# Fitting an antibody around a histidine loop

A histidine sits on a loop of our target, with a glutamate, two glutamines and a proline close by in the chain. The target is a response regulatory domain-containing protein from Sphingomonadaceae, and the binder is an antibody Fv. Every structure and binding effect here is a computational prediction, with no experiment behind it.

Target sequence: MSDALENKHVLIVEDEYFIASDLKKSLAAKGAHIVGPVGDLVGGLRLADSERVDAAILDVNLGGSNSYPLADRLAEREVPHIFVTGYDGWSMPEQYQHTPRISKPFCVTQVIKMIEDLFETGSP

Starting antibody: VH: QVQLQQSGAELMKPGASVKISCKATGYNFNRYAIEWVKQRPGHGLEWIGEIIIVFGIAHYNEKFKGKATFTADKSSNTAYMQLSSLTSEDSAVYYCARKRIWSRKGFDYWGQGTSVTVSS VL: DIKMTQSPSSMYASLGERVTITCKASQDINDYLNWFQQKPGKSPKTLIYRADNLADGVPSRFSGSGSGQDYSLTISSLEYEDMGIYYCLQYYSLLSTFGSGTKLEIK

Folding the sequences together gives this model.
């Protein structure tokens, strides 16, 4: 039984309410504290600056902007994050292609597993 | 303290395969990539590729596709590189190095190297 | 692939001299550049990350500079222990690439 997400603070930046709600519910059921969700870059940056964030799930496309500035802010703080992408994932700048990503449409359990893996300890 | 401990030297015949290990200690293995680097005697460093540990996703230098294969065992904190169809061109020291995926700090710690010698 | 052109390929310098090694990328790499030192028979050691940040435990006589395509490593006052081969690496793209190396010797 994994408790990897217990008391971890997870930021969700996703502009589709249905997707954001499913992610929030599923992560919270695993014991995570959800930061957001918010649907825009400005809200995401504000939360990243003002709240404890242990990991983040970022939609690349935020309706007229992208989440790359937020990814940069999180990288400065060494906060793990993953992208969820639609078709625009094909055009990601090279510097962001190293970041783990999941293509839309996705299974919420796949995202949950990826986030859990970020907090699992390996053998010494 | 961060350490990458590689397996010992290998003396191989042409056409064989070899598997080199890189055991990580002192940090969260799942938050990093392991980079693989080749250095032939008297030559510079050549990037082979990387494996992103948490997701098992590998990226390869095109020159090494079909030659090198990366795997990792999260439970033992060990990354592996297999080199197939060995030739004299594969005789080199092979290094593993650590890269934090999200911090943009590049390669920070290196293993001690594994010498592979392919005899004719 | 992003080509890294490193110069000079080798050089001699006296103790206490200021030494500068350069690395030119074939495109803008947004400061995603490492500098490494490799002493004979040893694995590489990271000196600089993100073009101008000193890695932990590296003496302050080492510094990095540059932006865009043009980068430099400077040793402000050369010491005997600084002999070795120096490499740059871009890690901007998925396909990382090394410069060809600069061998530094004391004359």
């Amino acid at each position: 039984m994994s408790d990897a997400l217990e008391n971890k603070h997870v930021l969700i930046v996703e502009d589709e309410y249905f997707i954001a709600s499913d992610l929030k519910k599923s992560l919270a059921a695993k014991g995570a504290h959800i930061v957001g969700p918010v649907g825009d870059l400005v809200g995401g940056l504000r939360l990243a600056d003002s709240e404890r964030v242990d990991a983040a799930i970022l939609d690349v496309n935020l309706g007229g902007s992208n989440s790359y500035p937020l990814a940069d802010r999180l990288a400065e703080r060494e906060v793990p994050h993953i992208f969820v992408t639609g078709y625009d994932g094909w055009s990601m700048p090279e510097q962001y292609q190293h970041t783990p990503r999941i293509s839309k449409p996705f299974c919420v359990t796949q995202v949950i597993k990826m986030i859990e893996d970020l907090f699992e300890t390996g053998s010494p | 303290q961060v350490q990458l401990q590689q397996s010992g030297a290998e003396l191989m015949k042409p056409g064989a395969s070899v598997k080199i290990s890189c055991k990580a200690t002192g940090y969260n293995f799942n938050r990093y990539a392991i980079e693989w680097v080749k250095q032939r005697p008297g030559h510079g460093l050549e990037w082979i590729g990387e494996i992103i540990i948490v997701f098992g996703i590998a990226h390869y230098n095109e020159k090494f596709k079909g030659k090198a294969t990366f795997t990792a065992d999260k439970s033992s904190n060990t990354a592996y590189m297999q080199l197939s169809s060995l030739t004299s061109e594969d005789s080199a020291v092979y290094y593993c190095a650590r890269k934090r995926i999200w911090s943009r700090k590049g390669f920070d710690y290196w293993g001690q190297g594994t010498s592979v010698t392919v005899s004719s | 692939d992003i080509k890294m052109t490193q110069s000079p390929s080798s050089m001699y310098a006296s103790l206490g001299e200021r030494v500068t090694i350069t690395c030119k990328a074939s495109q803008d790499i947004n400061d995603y550049l490492n500098w490494f030192q490799q002493k004979p028979g040893k694995s590489p050691k990271t000196l600089i990350y993100r073009a101008d940040n000193l890695a932990d435990g590296v003496p302050s006589r080492f510094s990095g500079s540059g932006s865009g395509q043009d980068y430099s490593l400077t040793i402000s006052s050369l010491e005997y222990e600084d002999m070795g081969i120096y490499y740059c690496l871009q890690y901007y793209s998925l396909l990382s690439t090394f410069g060809s190396g600069t061998k530094l010797e004391i004359k």

Antibody residues carry HC or LC for the heavy or light chain, and residues without a chain tag belong to the target. Numbering is sequential along each chain. Each mutant is built on, and compared with, the best design so far: the incumbent.

## CDR-H2 and CDR-H3 around H98 and P100

Does HC I52->Q affect binding? The isoleucine, in CDR-H2, only grazes the target's H98 and P100. It seems to: predicted binding improves greatly, and this mutant becomes the incumbent. The glutamine hydrogen-bonds to the backbone of H98, probably supplying a polar partner that isoleucine cannot. Elsewhere, bonds form to E78, E94 and Q95, while those to D117 and one to H98 disappear.

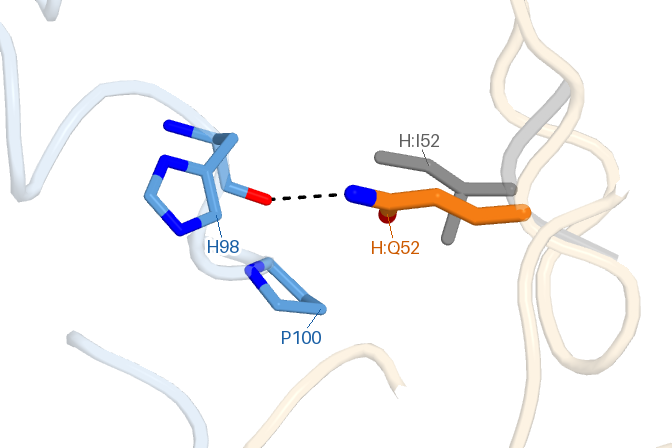
HC I52->Q beside target H98 and P100, with the old side chain in gray, the new one in orange and target residues in blue. In every panel, a dashed line is a polar contact in that particular model; the text follows the consensus of the predictions, so the two can differ.

Could HC G26->K + HC I101->A + HC S103->N boost binding? The glycine has no lasting contact, while in CDR-H3 the isoleucine rests on P100 and the serine hydrogen-bonds to E78. No, predicted binding falls sharply. The lysine merely brushes P124, the alanine H98, and the asparagine A75 and E78. Losing the CDR-H3 contacts is a plausible cause, though no single substitution can be blamed.

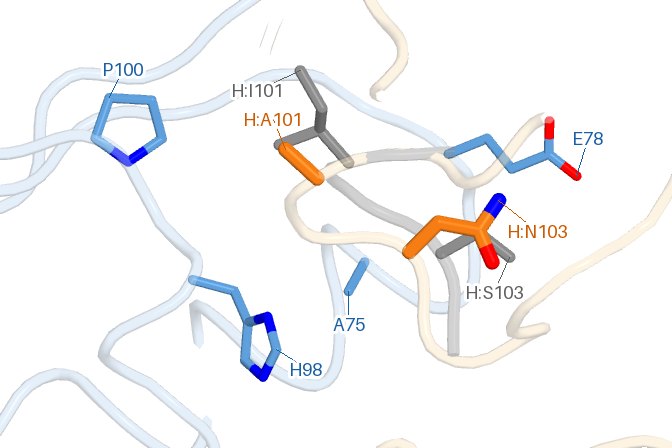
HC S103->N + HC I101->A, with target A75, E78, H98 and P100.

What does HC Q52->L do to affinity? The glutamine holds the backbone of H98. The substitution lowers predicted affinity. Leucine, like the original isoleucine, only skims H98 and P100, which suggests that this position rewards a hydrogen bond over hydrocarbon bulk.

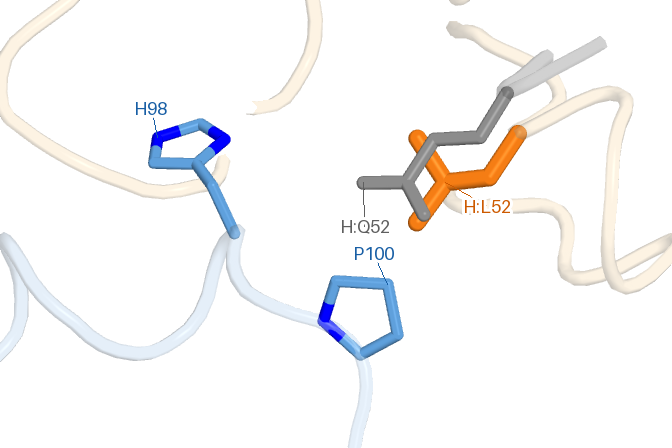
HC Q52->L near target H98 and P100.

## CDR-H3 from the H81 strand to the acidic edge

What is the outcome of HC W102->Y + LC Y32->N? The tryptophan lies against P80, H81, P100 and L118 and hydrogen-bonds to the H81 backbone; the tyrosine, in CDR-L1, leans on Q95. Predicted binding is impaired. LC N32 bonds to Q95, but HC Y102 gives up both L118 and the backbone bond. The smaller ring may fit less well, although either substitution could be responsible.

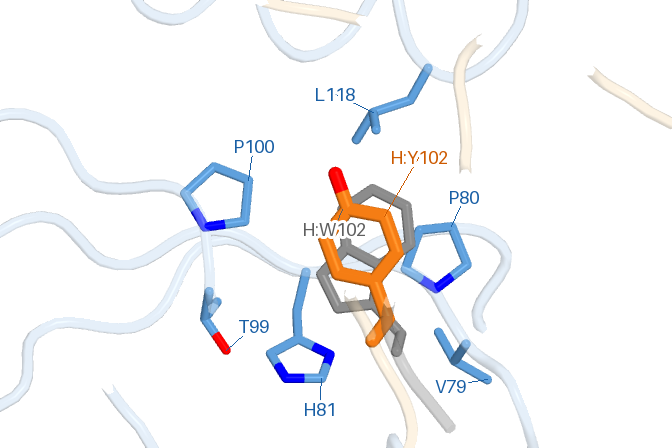
HC W102->Y among target V79, P80, H81, T99, P100 and L118.

Does HC R100->L + HC R104->Y make a difference? These arginines form salt bridges with E78 and D72, respectively. It appears so: modelled binding improves, and the pair is carried forward. The leucine lies against E78, and the tyrosine against A75 and E76 on a helix. Exposed salt bridges often earn little because water competes for the charges, so covering this surface may be worth more. The two contributions cannot be separated.

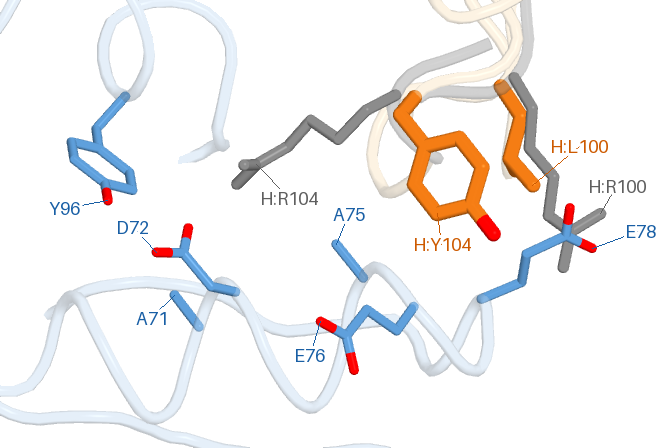
HC R104->Y + HC R100->L, with target D72, A75, E76 and E78.

Could HC W102->Q strengthen binding? In the incumbent, the tryptophan spans V79, P80, H81, P100 and L118 and bonds to the H81 backbone. No, it likely reduces binding, according to the prediction. Glutamine keeps that bond and touches T99, but loses V79 and L118. The hydrogen bond alone seems insufficient without the broad ring.

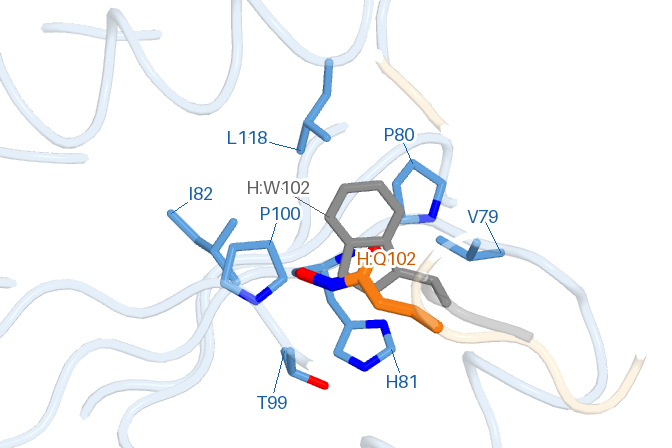
HC W102->Q, with target V79, P80, H81, T99, P100 and L118.

How does HC S103->D change affinity? The serine sits against E78. Computed affinity drops. Aspartate makes no lasting contact, plausibly because its negative charge and the glutamate's repel each other.

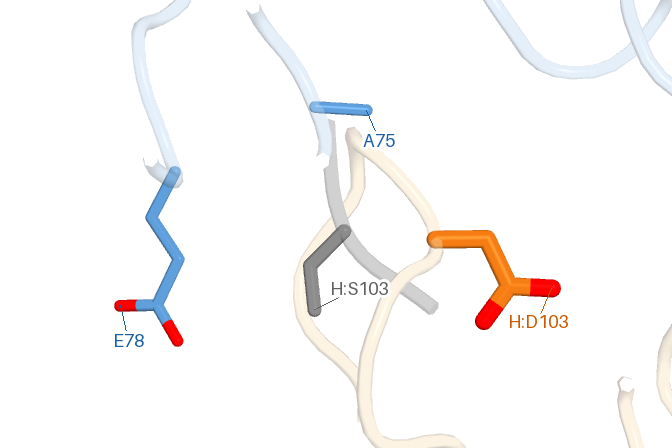
HC S103->D near target A75 and E78.

## CDR-L3 and the heavy-chain loops on the central surface

What comes of LC S96->W? This CDR-L3 serine has no stable contact with the target. Predicted binding improves greatly, giving a new incumbent. The tryptophan lies against H98 and hydrogen-bonds to it, and HC W47, HC E50 and HC H59 now press on the histidine too. The large ring seems to complete a pocket, outweighing light-chain contacts lost at E94 and Q95.

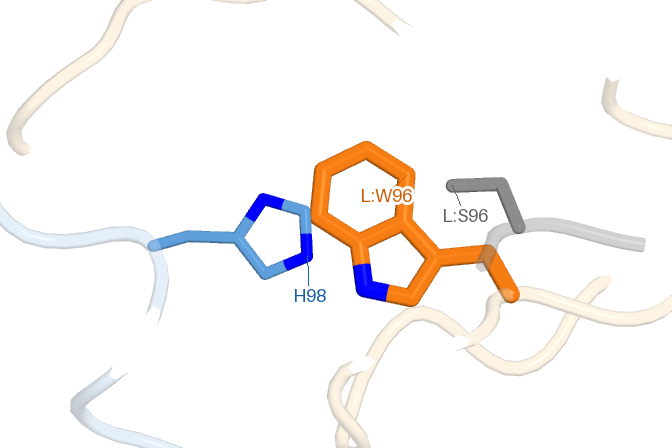
LC S96->W beside target H98.

Does HC W102->R alter binding? The tryptophan still covers the patch from V79 to L118 and bonds to the H81 backbone. It seems to: predicted binding weakens severely. The mutant cannot be placed reliably on the target, so there are no new contacts to read. A flexible, charged side chain is probably a poor match for this largely nonpolar patch.

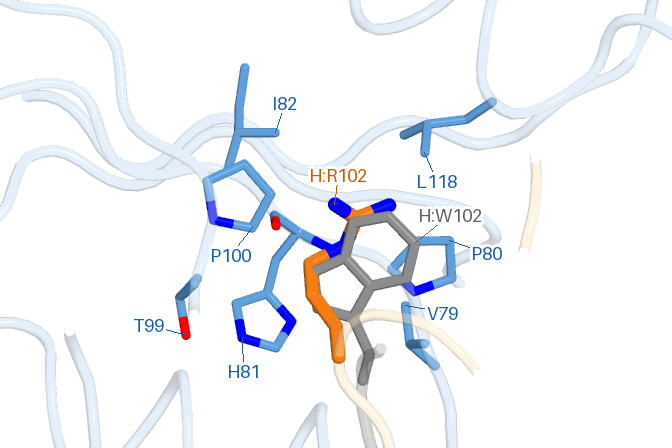
HC W102->R, with target V79, P80, H81, P100 and L118.

Might LC S93->G boost binding? The serine rests against E94. No, predicted binding stays about level, and the incumbent stands. Glycine only brushes E94 and H98, and LC W96 loses its hydrogen bond to H98. Apparently neither that bond nor the serine side chain is essential.

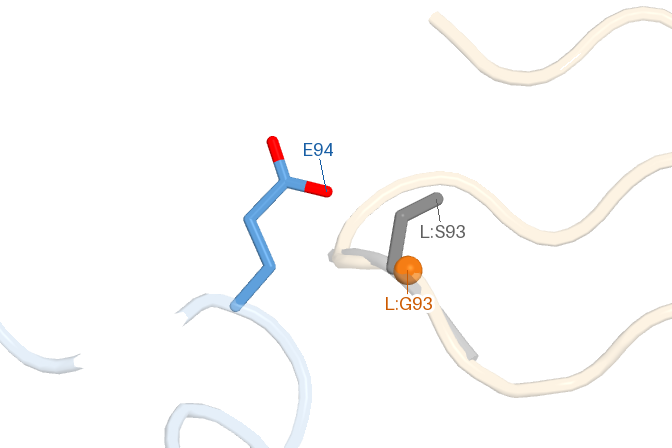
LC S93->G next to target E94.

What does HC F55->Y + HC L100->N + HC I101->S do to affinity? The phenylalanine nestles against I82, P100, M114 and L118, the leucine against E78, and the isoleucine against P100. Together the substitutions lower predicted affinity steeply. The tyrosine loses L118 and the asparagine leaves E78, while the serine still meets P100. All three add polarity, which may be costly on a covered surface, but their shares are unknown.

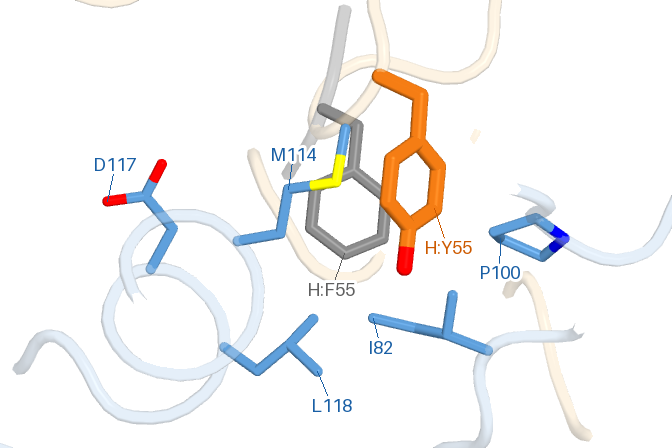
HC F55->Y, with target I82, P100, M114, D117 and L118.

How does binding fare with HC E50->N + HC V54->R + HC H59->Y? The glutamate bonds to H98, it and the histidine both flank that residue, and the valine touches D117 and L118. Predicted binding is badly impaired. The asparagine keeps a bond to H98 but fits less closely, and the tyrosine stays in contact. The arginine only grazes D117, forming no salt bridge. A looser pocket, the lost valine contacts, or both could explain the fall.

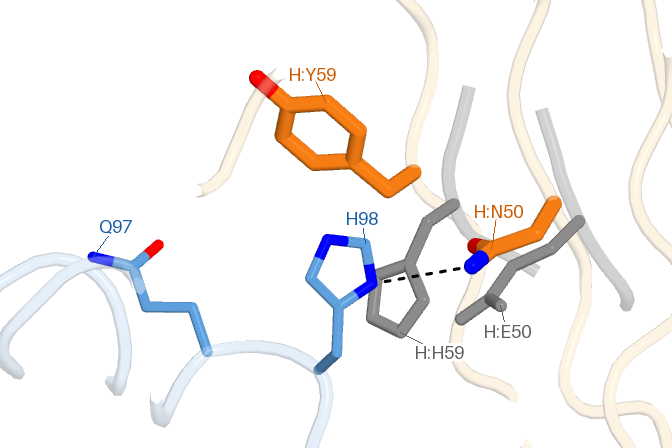
HC H59->Y + HC E50->N beside target Q97 and H98.

Does HC K99->R matter for binding? In the incumbent, this CDR-H3 lysine makes no sustained contact. It doesn't appear to: the prediction is about the same, and lysine stays. Arginine just reaches H98, probably too lightly to help, and the LC W96 hydrogen bond again lapses without evident cost.

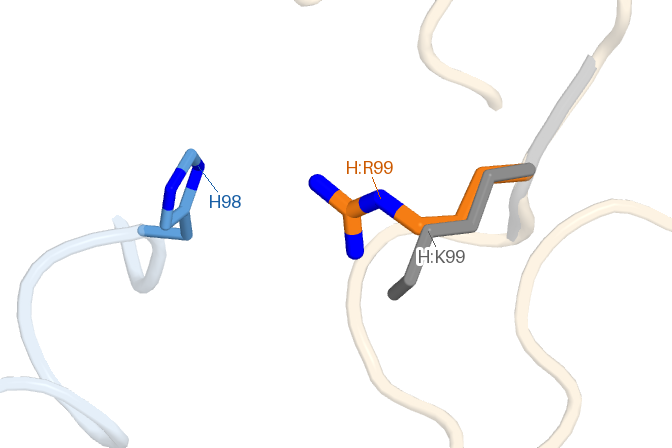
HC K99->R near target H98.

## Around E78, E94 and P100

Could HC A58->T + HC S103->G + LC L95->T enhance binding? Only the serine engages the target, here with a hydrogen bond to E78. Yes, predicted binding rises, and all three join the incumbent. HC T58 makes no contact, HC G103 skims A75 and E78, and LC T95 skims E94. Elsewhere, HC N30 gains a hold on L118 as HC V54 loses one, and HC F55 leaves I82. The contacts do not clearly explain the gain; a shift in loop shape is one possibility.

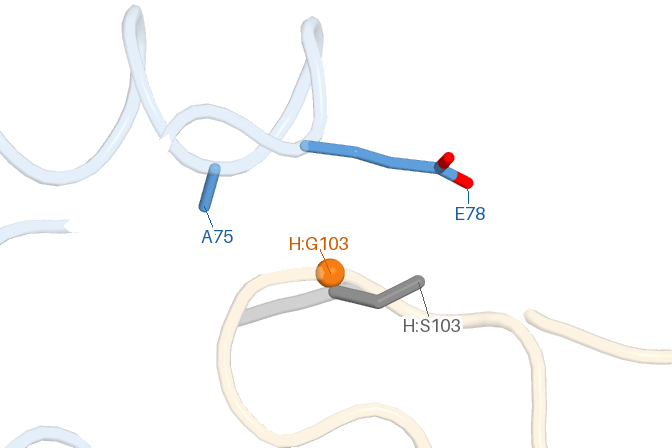
HC S103->G, with target A75 and E78.

What does LC L94->I do to affinity? The leucine touches E94, and its backbone hydrogen-bonds to E94 and H98. Predicted affinity is essentially unchanged, so leucine stays. Isoleucine shifts toward Q97, and a salt bridge from LC R50 to E76 disappears. Both backbone bonds survive, which may be what counts here.

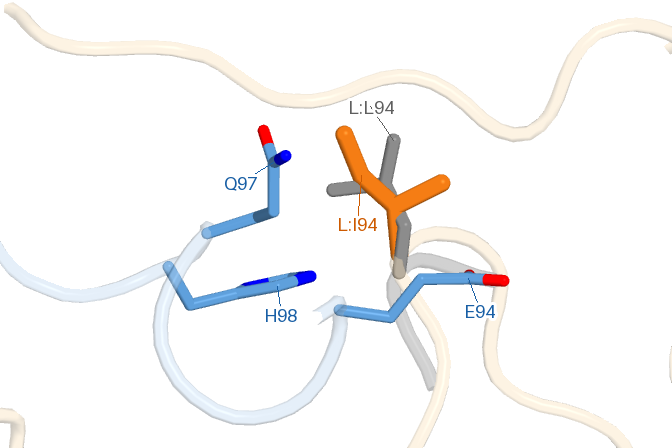
LC L94->I among target E94, Q97 and H98.

What is the result of LC S93->D? The serine now only brushes E94 and H98. Modelled binding hardly changes, and the incumbent remains. Aspartate puts a negative charge near E94, but water may screen the repulsion. Along with the glycine mutant, this suggests a tolerant position.

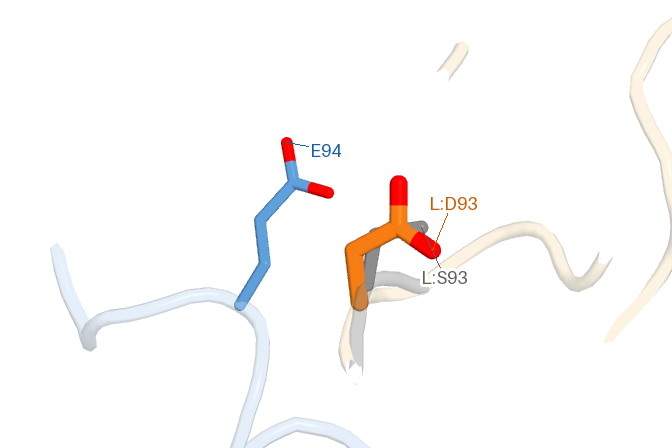
LC S93->D next to target E94.

Does HC I101->D affect binding? The isoleucine lies against P100. It seems to: predicted binding weakens. Aspartate still touches the proline, while CDR-H1 rearranges its contacts around D117, L118 and E120. A charge against a nonpolar ring is probably unfavorable, and the earlier mutants carrying alanine or serine here are consistent with a preference for hydrophobic bulk.

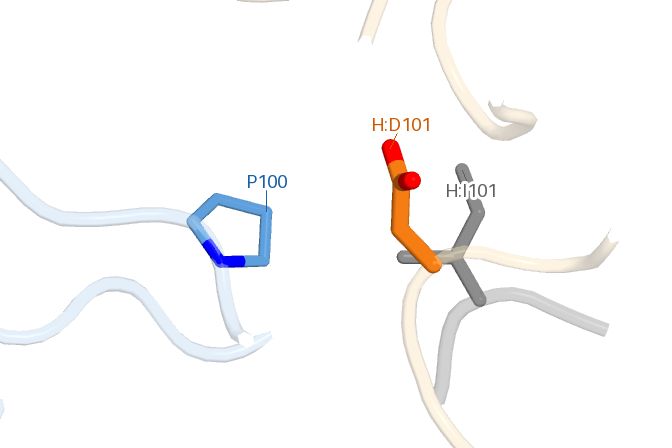
HC I101->D beside target P100.

## The whole interface

The best design carries HC I52->Q + HC A58->T + HC R100->L + HC S103->G + HC R104->Y + LC L95->T + LC S96->W. It is predicted to bind far better than the starting antibody, and its interface is modelled with confidence.

Final antibody: VH: QVQLQQSGAELMKPGASVKISCKATGYNFNRYAIEWVKQRPGHGLEWIGEIQIVFGITHYNEKFKGKATFTADKSSNTAYMQLSSLTSEDSAVYYCARKLIWGYKGFDYWGQGTSVTVSS VL: DIKMTQSPSSMYASLGERVTITCKASQDINDYLNWFQQKPGKSPKTLIYRADNLADGVPSRFSGSGSGQDYSLTISSLEYEDMGIYYCLQYYSLTWTFGSGTKLEIK

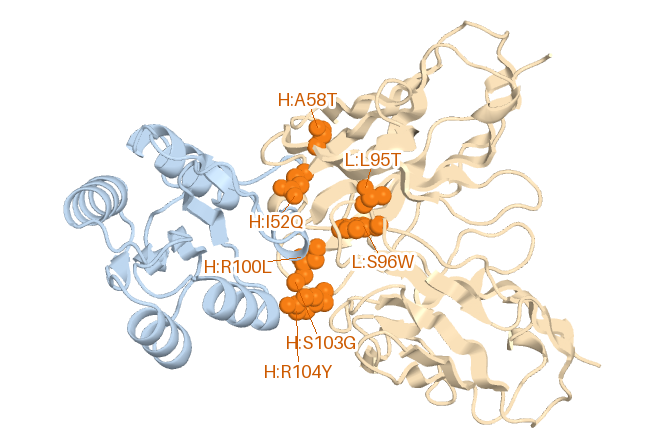
The final complex, with the target in pale blue, the antibody in pale orange and side chains that differ from the start as orange spheres.

The predictions favor enclosing the target's H98. That means a large aromatic ring at LC W96, a hydrogen-bonding side chain at HC Q52 to meet the backbone, and HC W47, HC E50 and HC H59 completing the pocket.

They also favor hydrophobic cover beside it. HC W102 spans V79, P80, H81, P100 and L118 while bonding to the H81 backbone, and no replacement tried matches it. HC I101 and HC F55 add nonpolar contact with P100, with the phenylalanine also reaching M114. Along the acidic edge, HC L100 and HC Y104 together are preferred to salt-bridging arginines, and a design with glycine at HC 103 does well.

The modelled interface tolerates the changes tried at HC 99, LC 93 and LC 94. The predictions argue against a purely hydrocarbon side chain at HC 52, charge at HC 101 or HC 102, and an acid at HC 103 facing E78.